Binder replacements and their predicted effects on a RelE toxin interface

The target is the addiction module toxin RelE from Alphaproteobacteria.

Target sequence: MWTVEFERKADRALAAMHPQMRRRISDAIDRLVLDPFAMPNVKALSGSDQFRLRVGSYRVIYRLEGNLLIVIVIDVGPRGGIYD

Starting minibinder: SKAYEKAKRKLRKKIPRAYFESQDEAQKSGALSPEQMEEFRQSASKLHAAVQNGASPEEVEQAYNDFAKFLGEKRANEVKSLLQNYLKARAAQ

Computed backbone of the complex, before any changes:
């Protein structure tokens, strides 16, 4: 089981999000930290150490600190941004 | 040592990338059955854990062989190169 940390941008996005979508994304992140390899709808982003998890019309940008088993959530937002 | 930790980190970062890139390709092409997809997932998780837990070189190499079966030649070679660097750095510390 991994732990999770949120960068400030991700914290702000979650705090501003509609509560229903926030819950859905939080549930998805809970599954991600249980086993990142078991997570569906993940893409490795080119030219970086980042991954994109799709949750409905939203996506979660994260990276893995493998030495420490930490999921670092970098950003959360609607699809169609720079990370798509 | 610093070299060992760096080599370990590089290998551990590469495993999930290789897995998700190859998994995405296999899912789009339909090349693997659901059972093979699960075997692939387990092999990735096993190799990642073996490196994390400092499993014997033999166990790490076997886990790599099981994982590499699902990778294309290029990705398999990239992971193997990092594995060899990890084992060399580990033996030197």
């Amino acid at each position: 089981m991994w732990t999770v940390e949120f960068e400030r941008k991700a914290d702000r996005a979650l705090a501003a999000m509609h509560p229903q979508m926030r819950r859905r994304i939080s549930d998805a992140i809970d599954r991600l930290v249980l086993d990142p390899f078991a997570m569906p709808n993940v893409k490795a982003l080119s030219g970086s150490d980042q991954f994109r998890l799709r949750v409905g019309s939203y996506r979660v940008i994260y990276r893995l600190e493998g030495n420490l088993l930490i999921v670092i959530v970098i950003d959360v937002g609607p699809r169609g941004g720079i990370y798509d | 040592s610093k070299a060992y930790e760096k080599a370990k980190r590089k290998l551990r970062k590469k495993i999930p990338r290789a897995y998700f890139e190859s998994q995405d390709e296999a899912q789009k092409s339909g090349a693997l059955s659901p059972e093979q997809m699960e075997e692939f997932r387990q092999s990735a998780s096993k190799l990642h854990a073996a490196v994390q837990n400092g499993a014997s070189p033999e166990e790490v190499e076997q886990a790599y062989n099981d994982f590499a079966k699902f990778l294309g030649e290029k990705r398999a070679n990239e992971v193997k190169s990092l594995l060899q660097n990890y084992l060399k750095a580990r033996a030197a510390q």

However plausible they look, the structures and binding effects here are all computed, not measured.

1. The R17K and Q52A pair is predicted to be about neutral with respect to affinity. On binder helix 1, Lys17 keeps the arginine's hydrogen bonds to the backbone of target Leu45 and Ser48 but loses its contact with Phe51. On helix 2, Ala52 gives up target Leu69. Meanwhile, binder Arg12 gains a hydrogen bond to the backbone of target Asn67 and binder Ser45 meets target Phe37, which may offset the losses. The starting design remains the incumbent.

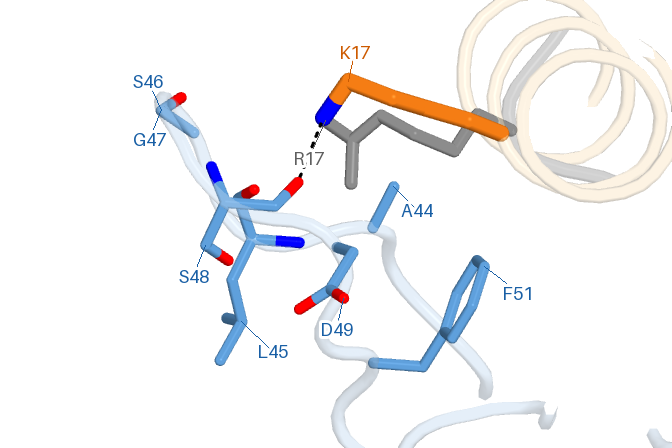
R17K near target Leu45, Ser48 and Phe51, with the old side chain gray, the new one orange and target residues blue. Each close-up shows one of several predicted models, with close polar atoms joined by dashes; the description keeps to bonds found in a majority of the models.

2. F20Q with A44H in the binder greatly weakens predicted binding. In the incumbent, Phe20 rests against target Phe37, Val42 and Phe51, and binder Ala44 also lies against Phe37. The variant cannot be placed reliably on the target. A polar amide on that hydrophobic patch could be responsible, as could a bulky histidine where a methyl group sat. Neither is kept.

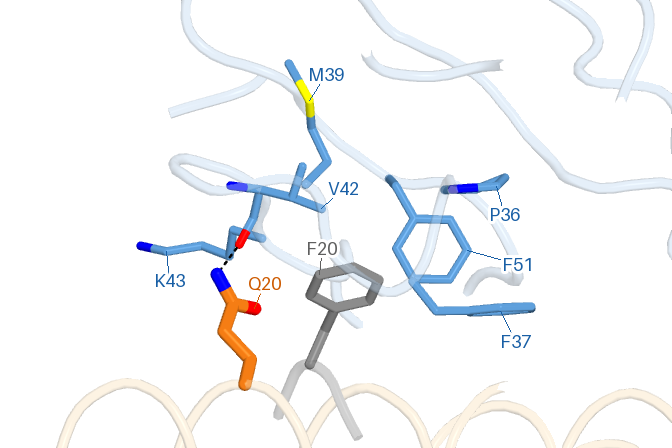
F20Q beside target Phe37, Val42 and Phe51.

3. K8A with D66N is likely an improvement. Binder Lys8 only grazes target Asn67 and Ala8 has no lasting contact, while position 66, on binder helix 3, has none before or after. Elsewhere, binder Arg17 picks up target Ala44 and binder Ser45 picks up target Phe37, but contacts at the replaced positions do not explain the gain. Both replacements enter the incumbent.

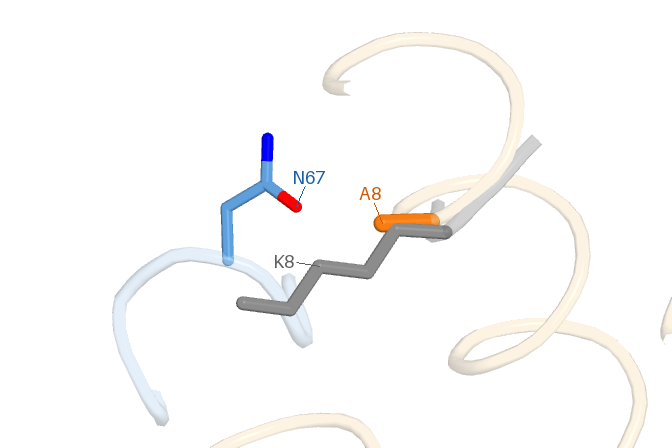
K8A shown with target Asn67.

4. The prediction for R12N with F20S is strongly affinity-reducing. Binder Arg12 normally lies along target Gly66 and Asn67, hydrogen bonding to the Gly66 backbone, while binder Phe20 covers the hydrophobic patch. No dependable complex emerges with the shorter, polar side chains. Losing the ring is a plausible cause, though asparagine may also fall short of the loop. The incumbent stands.

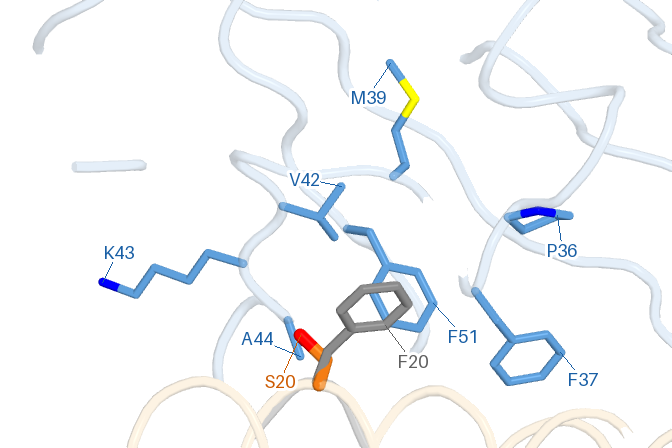
F20S among target Pro36, Phe37, Val42 and Phe51.

5. The R9K and H48E replacements reduce computed affinity for the target. Binder His48 touches target Trp2 and Phe37, whereas Glu48 retains only Phe37, and binder Ser45 loses its own contact with that ring. Lys9 drops the arginine's faint contact with target Glu65 and Asn67. A carboxylate probably suits the aromatic surface less well than histidine does, though the pair does not isolate that effect. Both are discarded.

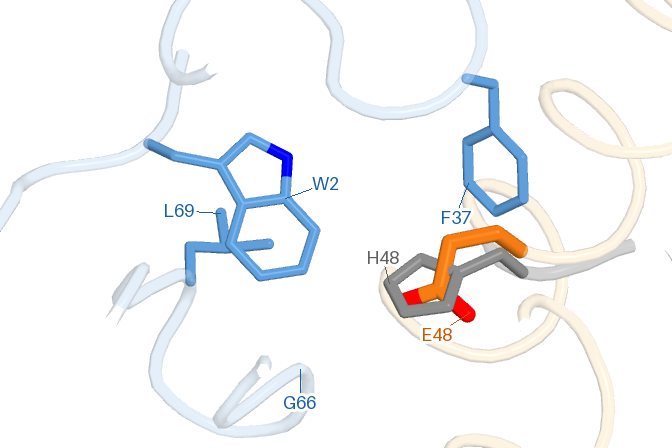
H48E next to target Trp2 and Phe37.

6. K13E with F20M sharply weakens modelled binding. Binder Lys13 forms a salt bridge with target Asp49, which Glu13 exchanges for a hydrogen bond to the backbone of target Gly66. Binder Met20 still reaches target Val42 and Phe51 but misses Pro36 and Phe37, and binder Arg17 leaves target Ala44. Charge reversal and thinner coverage of the patch could each contribute. The incumbent is unchanged.

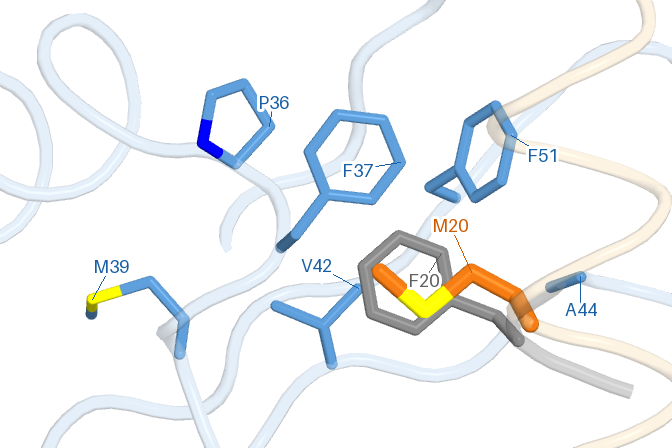
F20M with target Pro36, Phe37, Val42 and Phe51.

7. P16V with A44M is likely a major setback. Binder Pro16 nestles against target Phe37, Phe51 and Leu64, and binder Ala44 meets Phe37 from the neighbouring helix. Both replacements are hydrophobic, yet the variant has no convincing docked arrangement. This suggests that space is limited here, with little room for branched valine or long methionine. Neither carries forward.

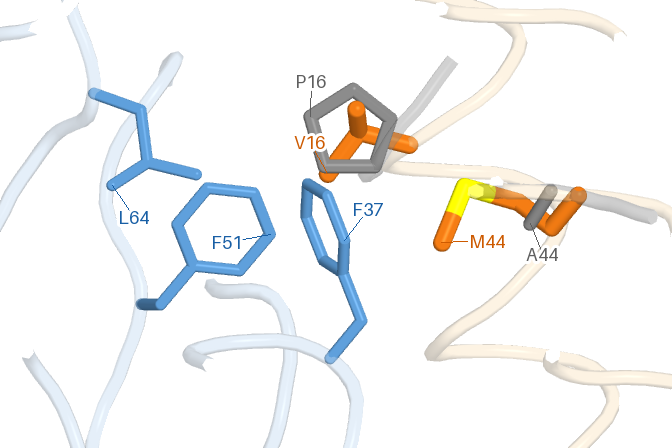
P16V and A44M around target Phe37, Phe51 and Leu64.

8. For K13M with R17E, the computed verdict is strongly affinity-reducing. Methionine cannot reproduce the salt bridge from binder Lys13 to target Asp49. Likewise, glutamate cannot donate the hydrogen bonds that an arginine side chain at binder position 17 can offer the backbone of target Leu45 and Ser48. These are chemical inferences, since the variant's placement is uncertain. The incumbent keeps both basic residues.

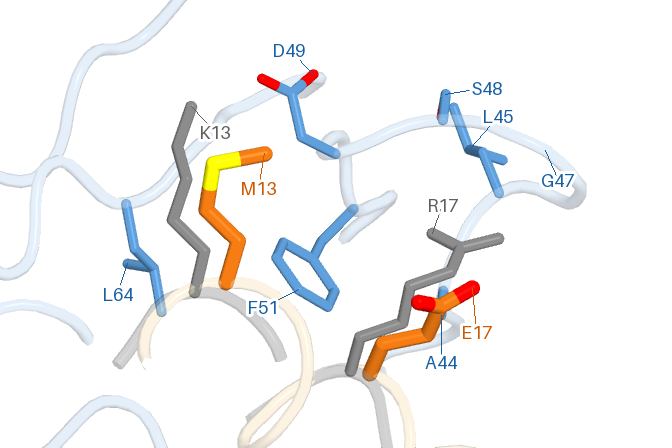
R17E and K13M near target Leu45, Ser48 and Asp49.

9. The Y19D and Q52R replacements greatly reduce expected affinity. In the incumbent, Tyr19 leans on target Phe37 and binder Gln52 on target Leu69, but the variant settles into no trustworthy binding mode. Trading an aromatic ring for a short acid beside Phe37 looks costly, although the larger, charged Arg52 may share the blame. The pair is dropped.

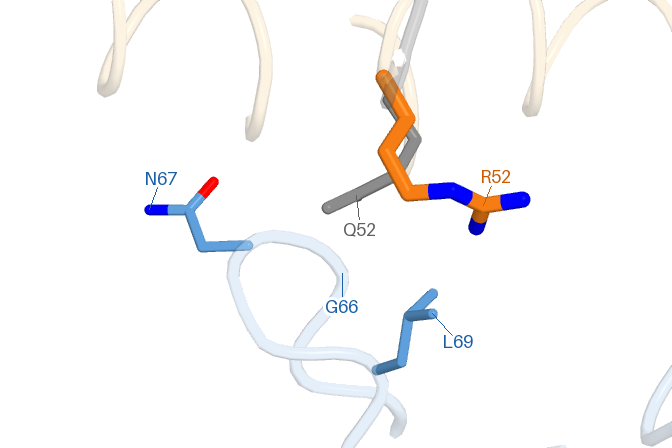
Q52R near target Gly66, Asn67 and Leu69, with the variant overlaid on the incumbent's pose.

10. R9L with P16N in the binder weakens predicted binding severely, leaving the bound geometry unresolved. Binder Arg9 has only a glancing contact with target Glu65 and Asn67, whereas binder Pro16 sits within the hydrophobic patch. Asparagine is therefore the stronger suspect, since burying an amide without hydrogen-bond partners is expensive. The incumbent holds.

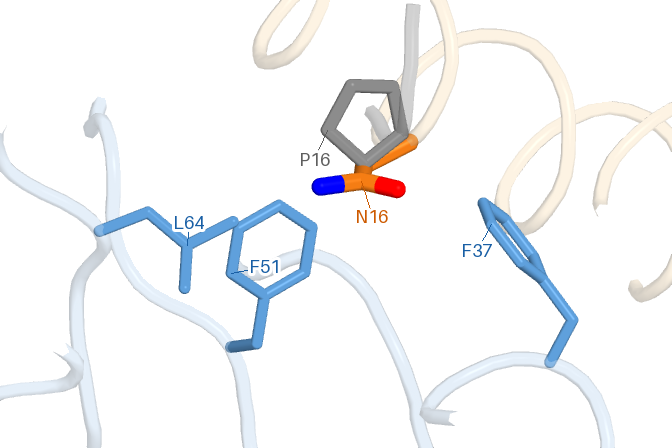
P16N facing target Phe37, Phe51 and Leu64.

11. K13R with E21D is likely a setback, although both preserve charge. Binder Arg13 abandons the lysine's partner, target Asp49, for Glu65, and comes close to the positive charge of target Arg63. Binder Arg12 loses its hydrogen bond to target Gly66, while binder His48 gains contact with that glycine. Binder position 21 just skims target Ala44 either way, so the rearrangement around Arg13 is the likelier cause. Neither is adopted.

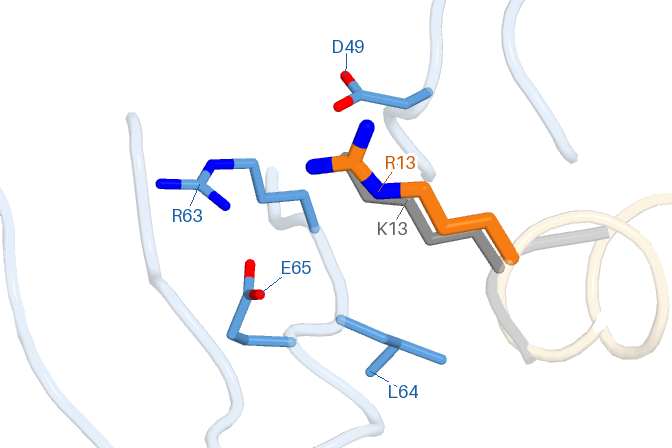
K13R with target Asp49, Arg63 and Glu65.

12. The prediction for Y19E with Q52M is heavily affinity-reducing. An acid again replaces the binder tyrosine that meets target Phe37, and again no reliable complex results. Methionine seems a reasonable neighbour for target Leu69, which binder Gln52 touches, so suspicion falls on Glu19. Still, both variants with an acid there also alter position 52. The incumbent stays.

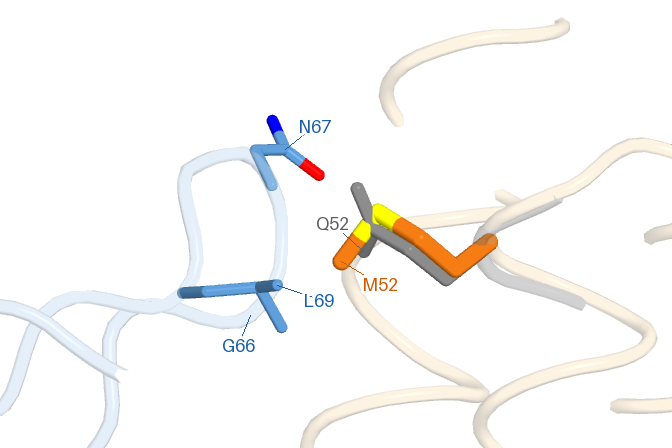
Q52M beside target Gly66, Asn67 and Leu69, with the variant superimposed on the incumbent's pose.

13. The K13L and F20L replacements reduce modelled affinity by a wide margin. Binder Leu13 finds target Leu64 but forfeits the salt bridge to Asp49. Binder Leu20, like methionine earlier, keeps target Val42 and Phe51 while losing Pro36 and Phe37. The hydrogen bond from binder Arg12 to target Gly66 also disappears. Hydrophobicity alone appears insufficient to stand in for the charge and the ring, and both leucines are set aside.

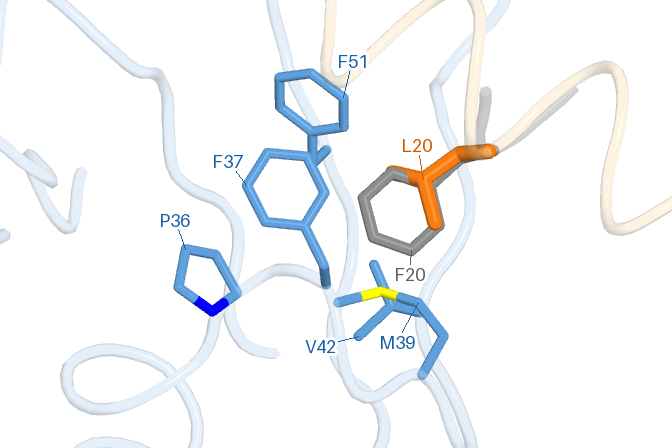
F20L against target Pro36, Phe37, Val42 and Phe51.

14. R9Y with Y19I greatly weakens computed binding, and the variant's contacts cannot be assigned with confidence. Isoleucine is hydrophobic but lacks the flat ring of binder Tyr19, so shape may matter beside target Phe37. Alternatively, removing binder Arg9 from the vicinity of target Glu65 may cost more than its slight contact implies. The incumbent retains both original residues.

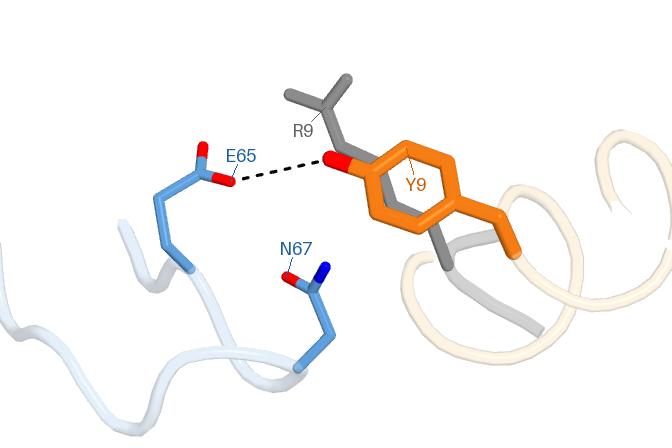
R9Y near target Glu65 and Asn67.

15. F20L with D24E is likely a step backward. Binder Leu20 again loses target Pro36 and Phe37, and binder Arg12 again loses its hydrogen bond to target Gly66. Either acid at binder position 24 merely brushes target Lys43. The penalty is smaller than in variant 13, which suggests that F20L is harmful and that K13L adds a cost of its own. Nothing is carried forward.

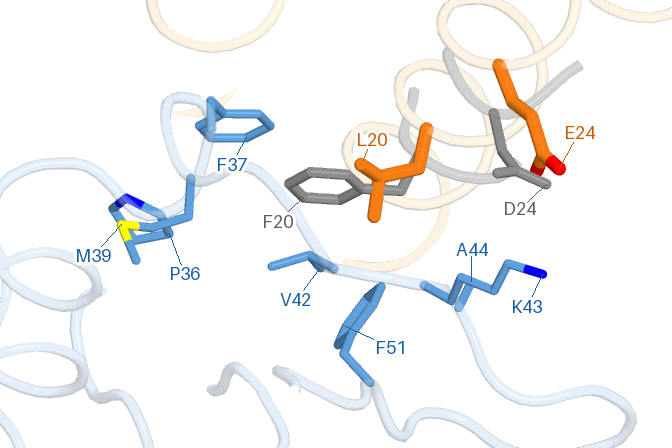
F20L and D24E with target Phe37, Val42, Lys43 and Phe51.

16. For P16A with A44G, the computed verdict is strongly affinity-enhancing. Binder Ala16 only lightly touches the proline's partners, target Phe37, Phe51 and Leu64, and binder Gly44 has less contact with Phe37 than alanine did. Binder Arg9 now lies against target Glu65, binder Lys13 forms a salt bridge with that glutamate, and binder Gln52 reaches target Gly66. Binder Arg12 loses its hydrogen bond to Gly66, and binder Ile15 and Arg17 release target Phe37 and Ala44, respectively. Smaller residues may let the helices seat differently around Phe37, and removing proline may regularize helix 1. Neither replacement can be credited alone, and both join the incumbent.

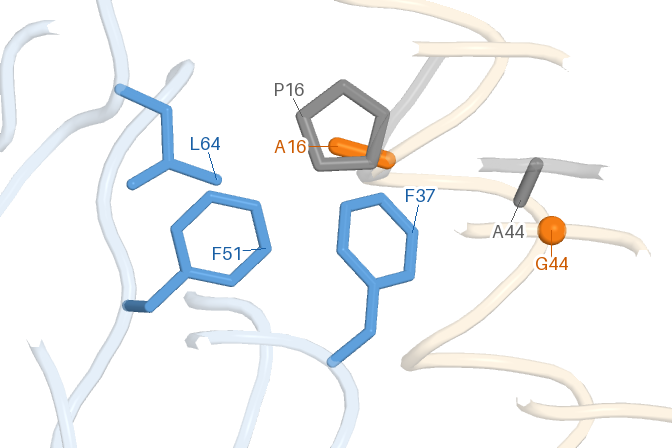
P16A and A44G beside target Phe37, Phe51 and Leu64.

17. The E21S and Q52D replacements greatly reduce predicted affinity. The incumbent's Gln52 rests on target Gly66 and Asn67, whereas Asp52 hardly reaches Asn67. Binder position 21 stays in marginal contact with target Ala44. Binder Arg9 and Lys13 are no longer close to target Arg63, but any relief from repulsion is apparently outweighed. A short, charged residue at 52 may suit this loop poorly, and the pair is rejected.

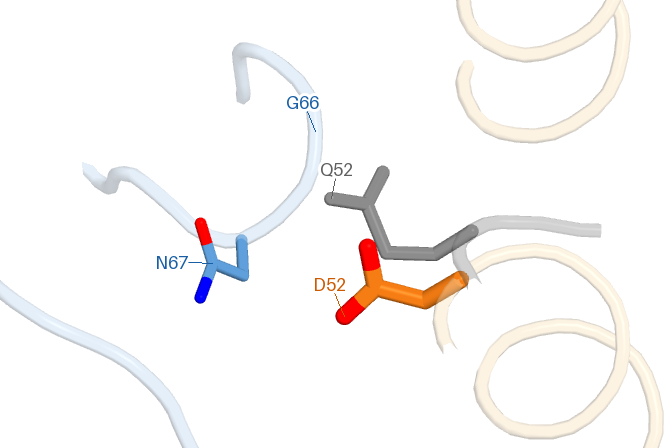
Q52D next to target Gly66 and Asn67.

18. R17E with F20L in the binder weakens expected binding drastically, with no well-defined complex. The variant removes both the arginine that hydrogen bonds to the backbone of target Leu45 and Ser48 and the ring that covers target Phe37, Val42 and Phe51. Each replacement has already fared badly with other partners, so both plausibly contribute. The incumbent is retained.

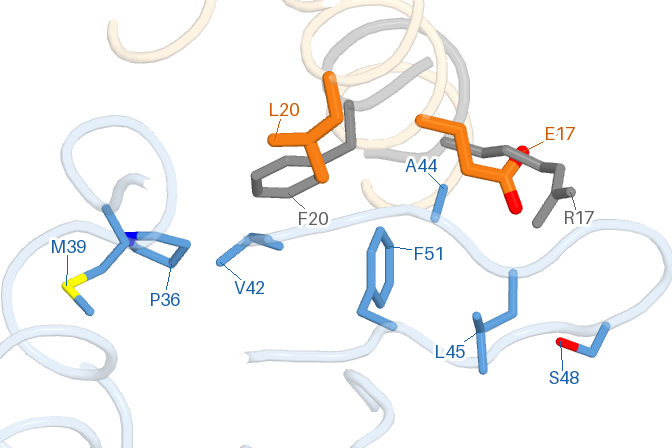
F20L and R17E near target Val42, Leu45, Ser48 and Phe51.

19. A49S with Q52N is likely an improvement. Binder Asn52 stays against target Gly66 and adds a hydrogen bond to Asn67, while binder position 49 has no persistent target contact in either form. Binder Arg17 and Phe20 regain target Ala44 and Pro36, respectively, and binder Gln23 hydrogen bonds to the backbone of target Met39. Asparagine is about the size of aspartate but is neutral and can donate hydrogen bonds, which may explain the contrast with variant 17. An indirect contribution from Ser49 remains possible, and both are kept.

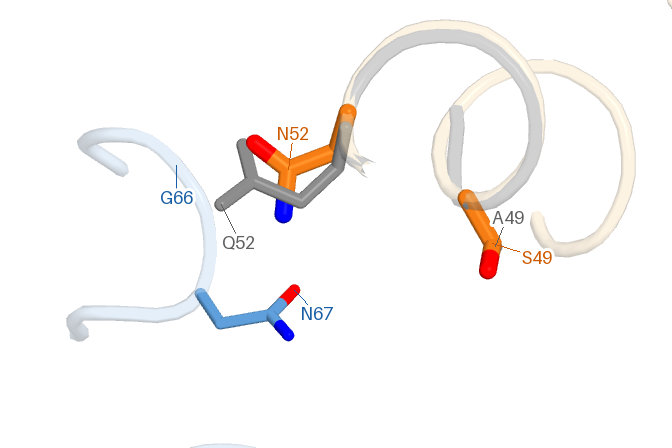
Q52N and A49S with target Gly66 and Asn67.

The best design overall is variant 19, which carries K8A, P16A, A44G, A49S, Q52N and D66N and is predicted to bind far better than the start.

Final sequence: SKAYEKAARKLRKKIARAYFESQDEAQKSGALSPEQMEEFRQSGSKLHSAVNNGASPEEVEQAYNNFAKFLGEKRANEVKSLLQNYLKARAAQ

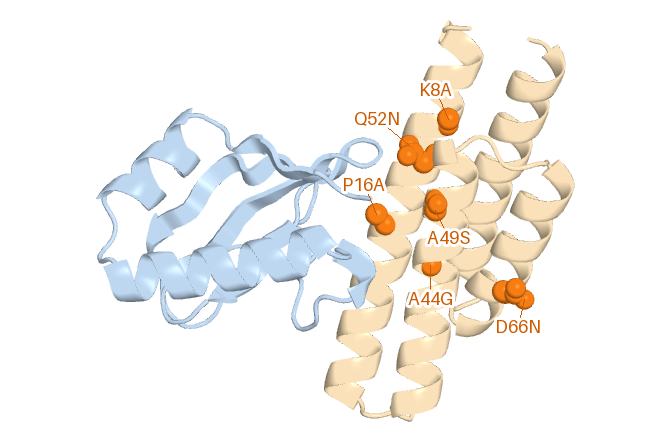
The whole final complex, with the target pale blue, the binder pale orange and side chains that differ from the start as orange spheres.

The predictions favor a binder built around the hydrophobic patch at target Phe37, Val42 and Phe51. On the binder, that means rings at Tyr19 and Phe20, with His48 spanning target Phe37 and Trp2. Every variant that makes position 19 or 20 polar or aliphatic fares worse. Binder positions 16 and 44 do best when small, as alanine and glycine, so avoid adding bulk there.

Around the patch, the models favor basic binder residues: Lys13 for target Asp49, Arg41 for target Asp35, Arg9 for target Glu65, and Arg17 for the backbone of target Leu45 and Ser48. Lysine appears tolerable at 17, whereas arginine at 13 switches partners in a variant that fares worse. At the target's Gly66 and Asn67 loop, the preferred design keeps Arg12 and places a neutral amide, Asn52, alongside. Avoid acids at binder positions 13, 17, 19, 48 and 52. Because every variant changes two residues, each of these single-position preferences remains an inference.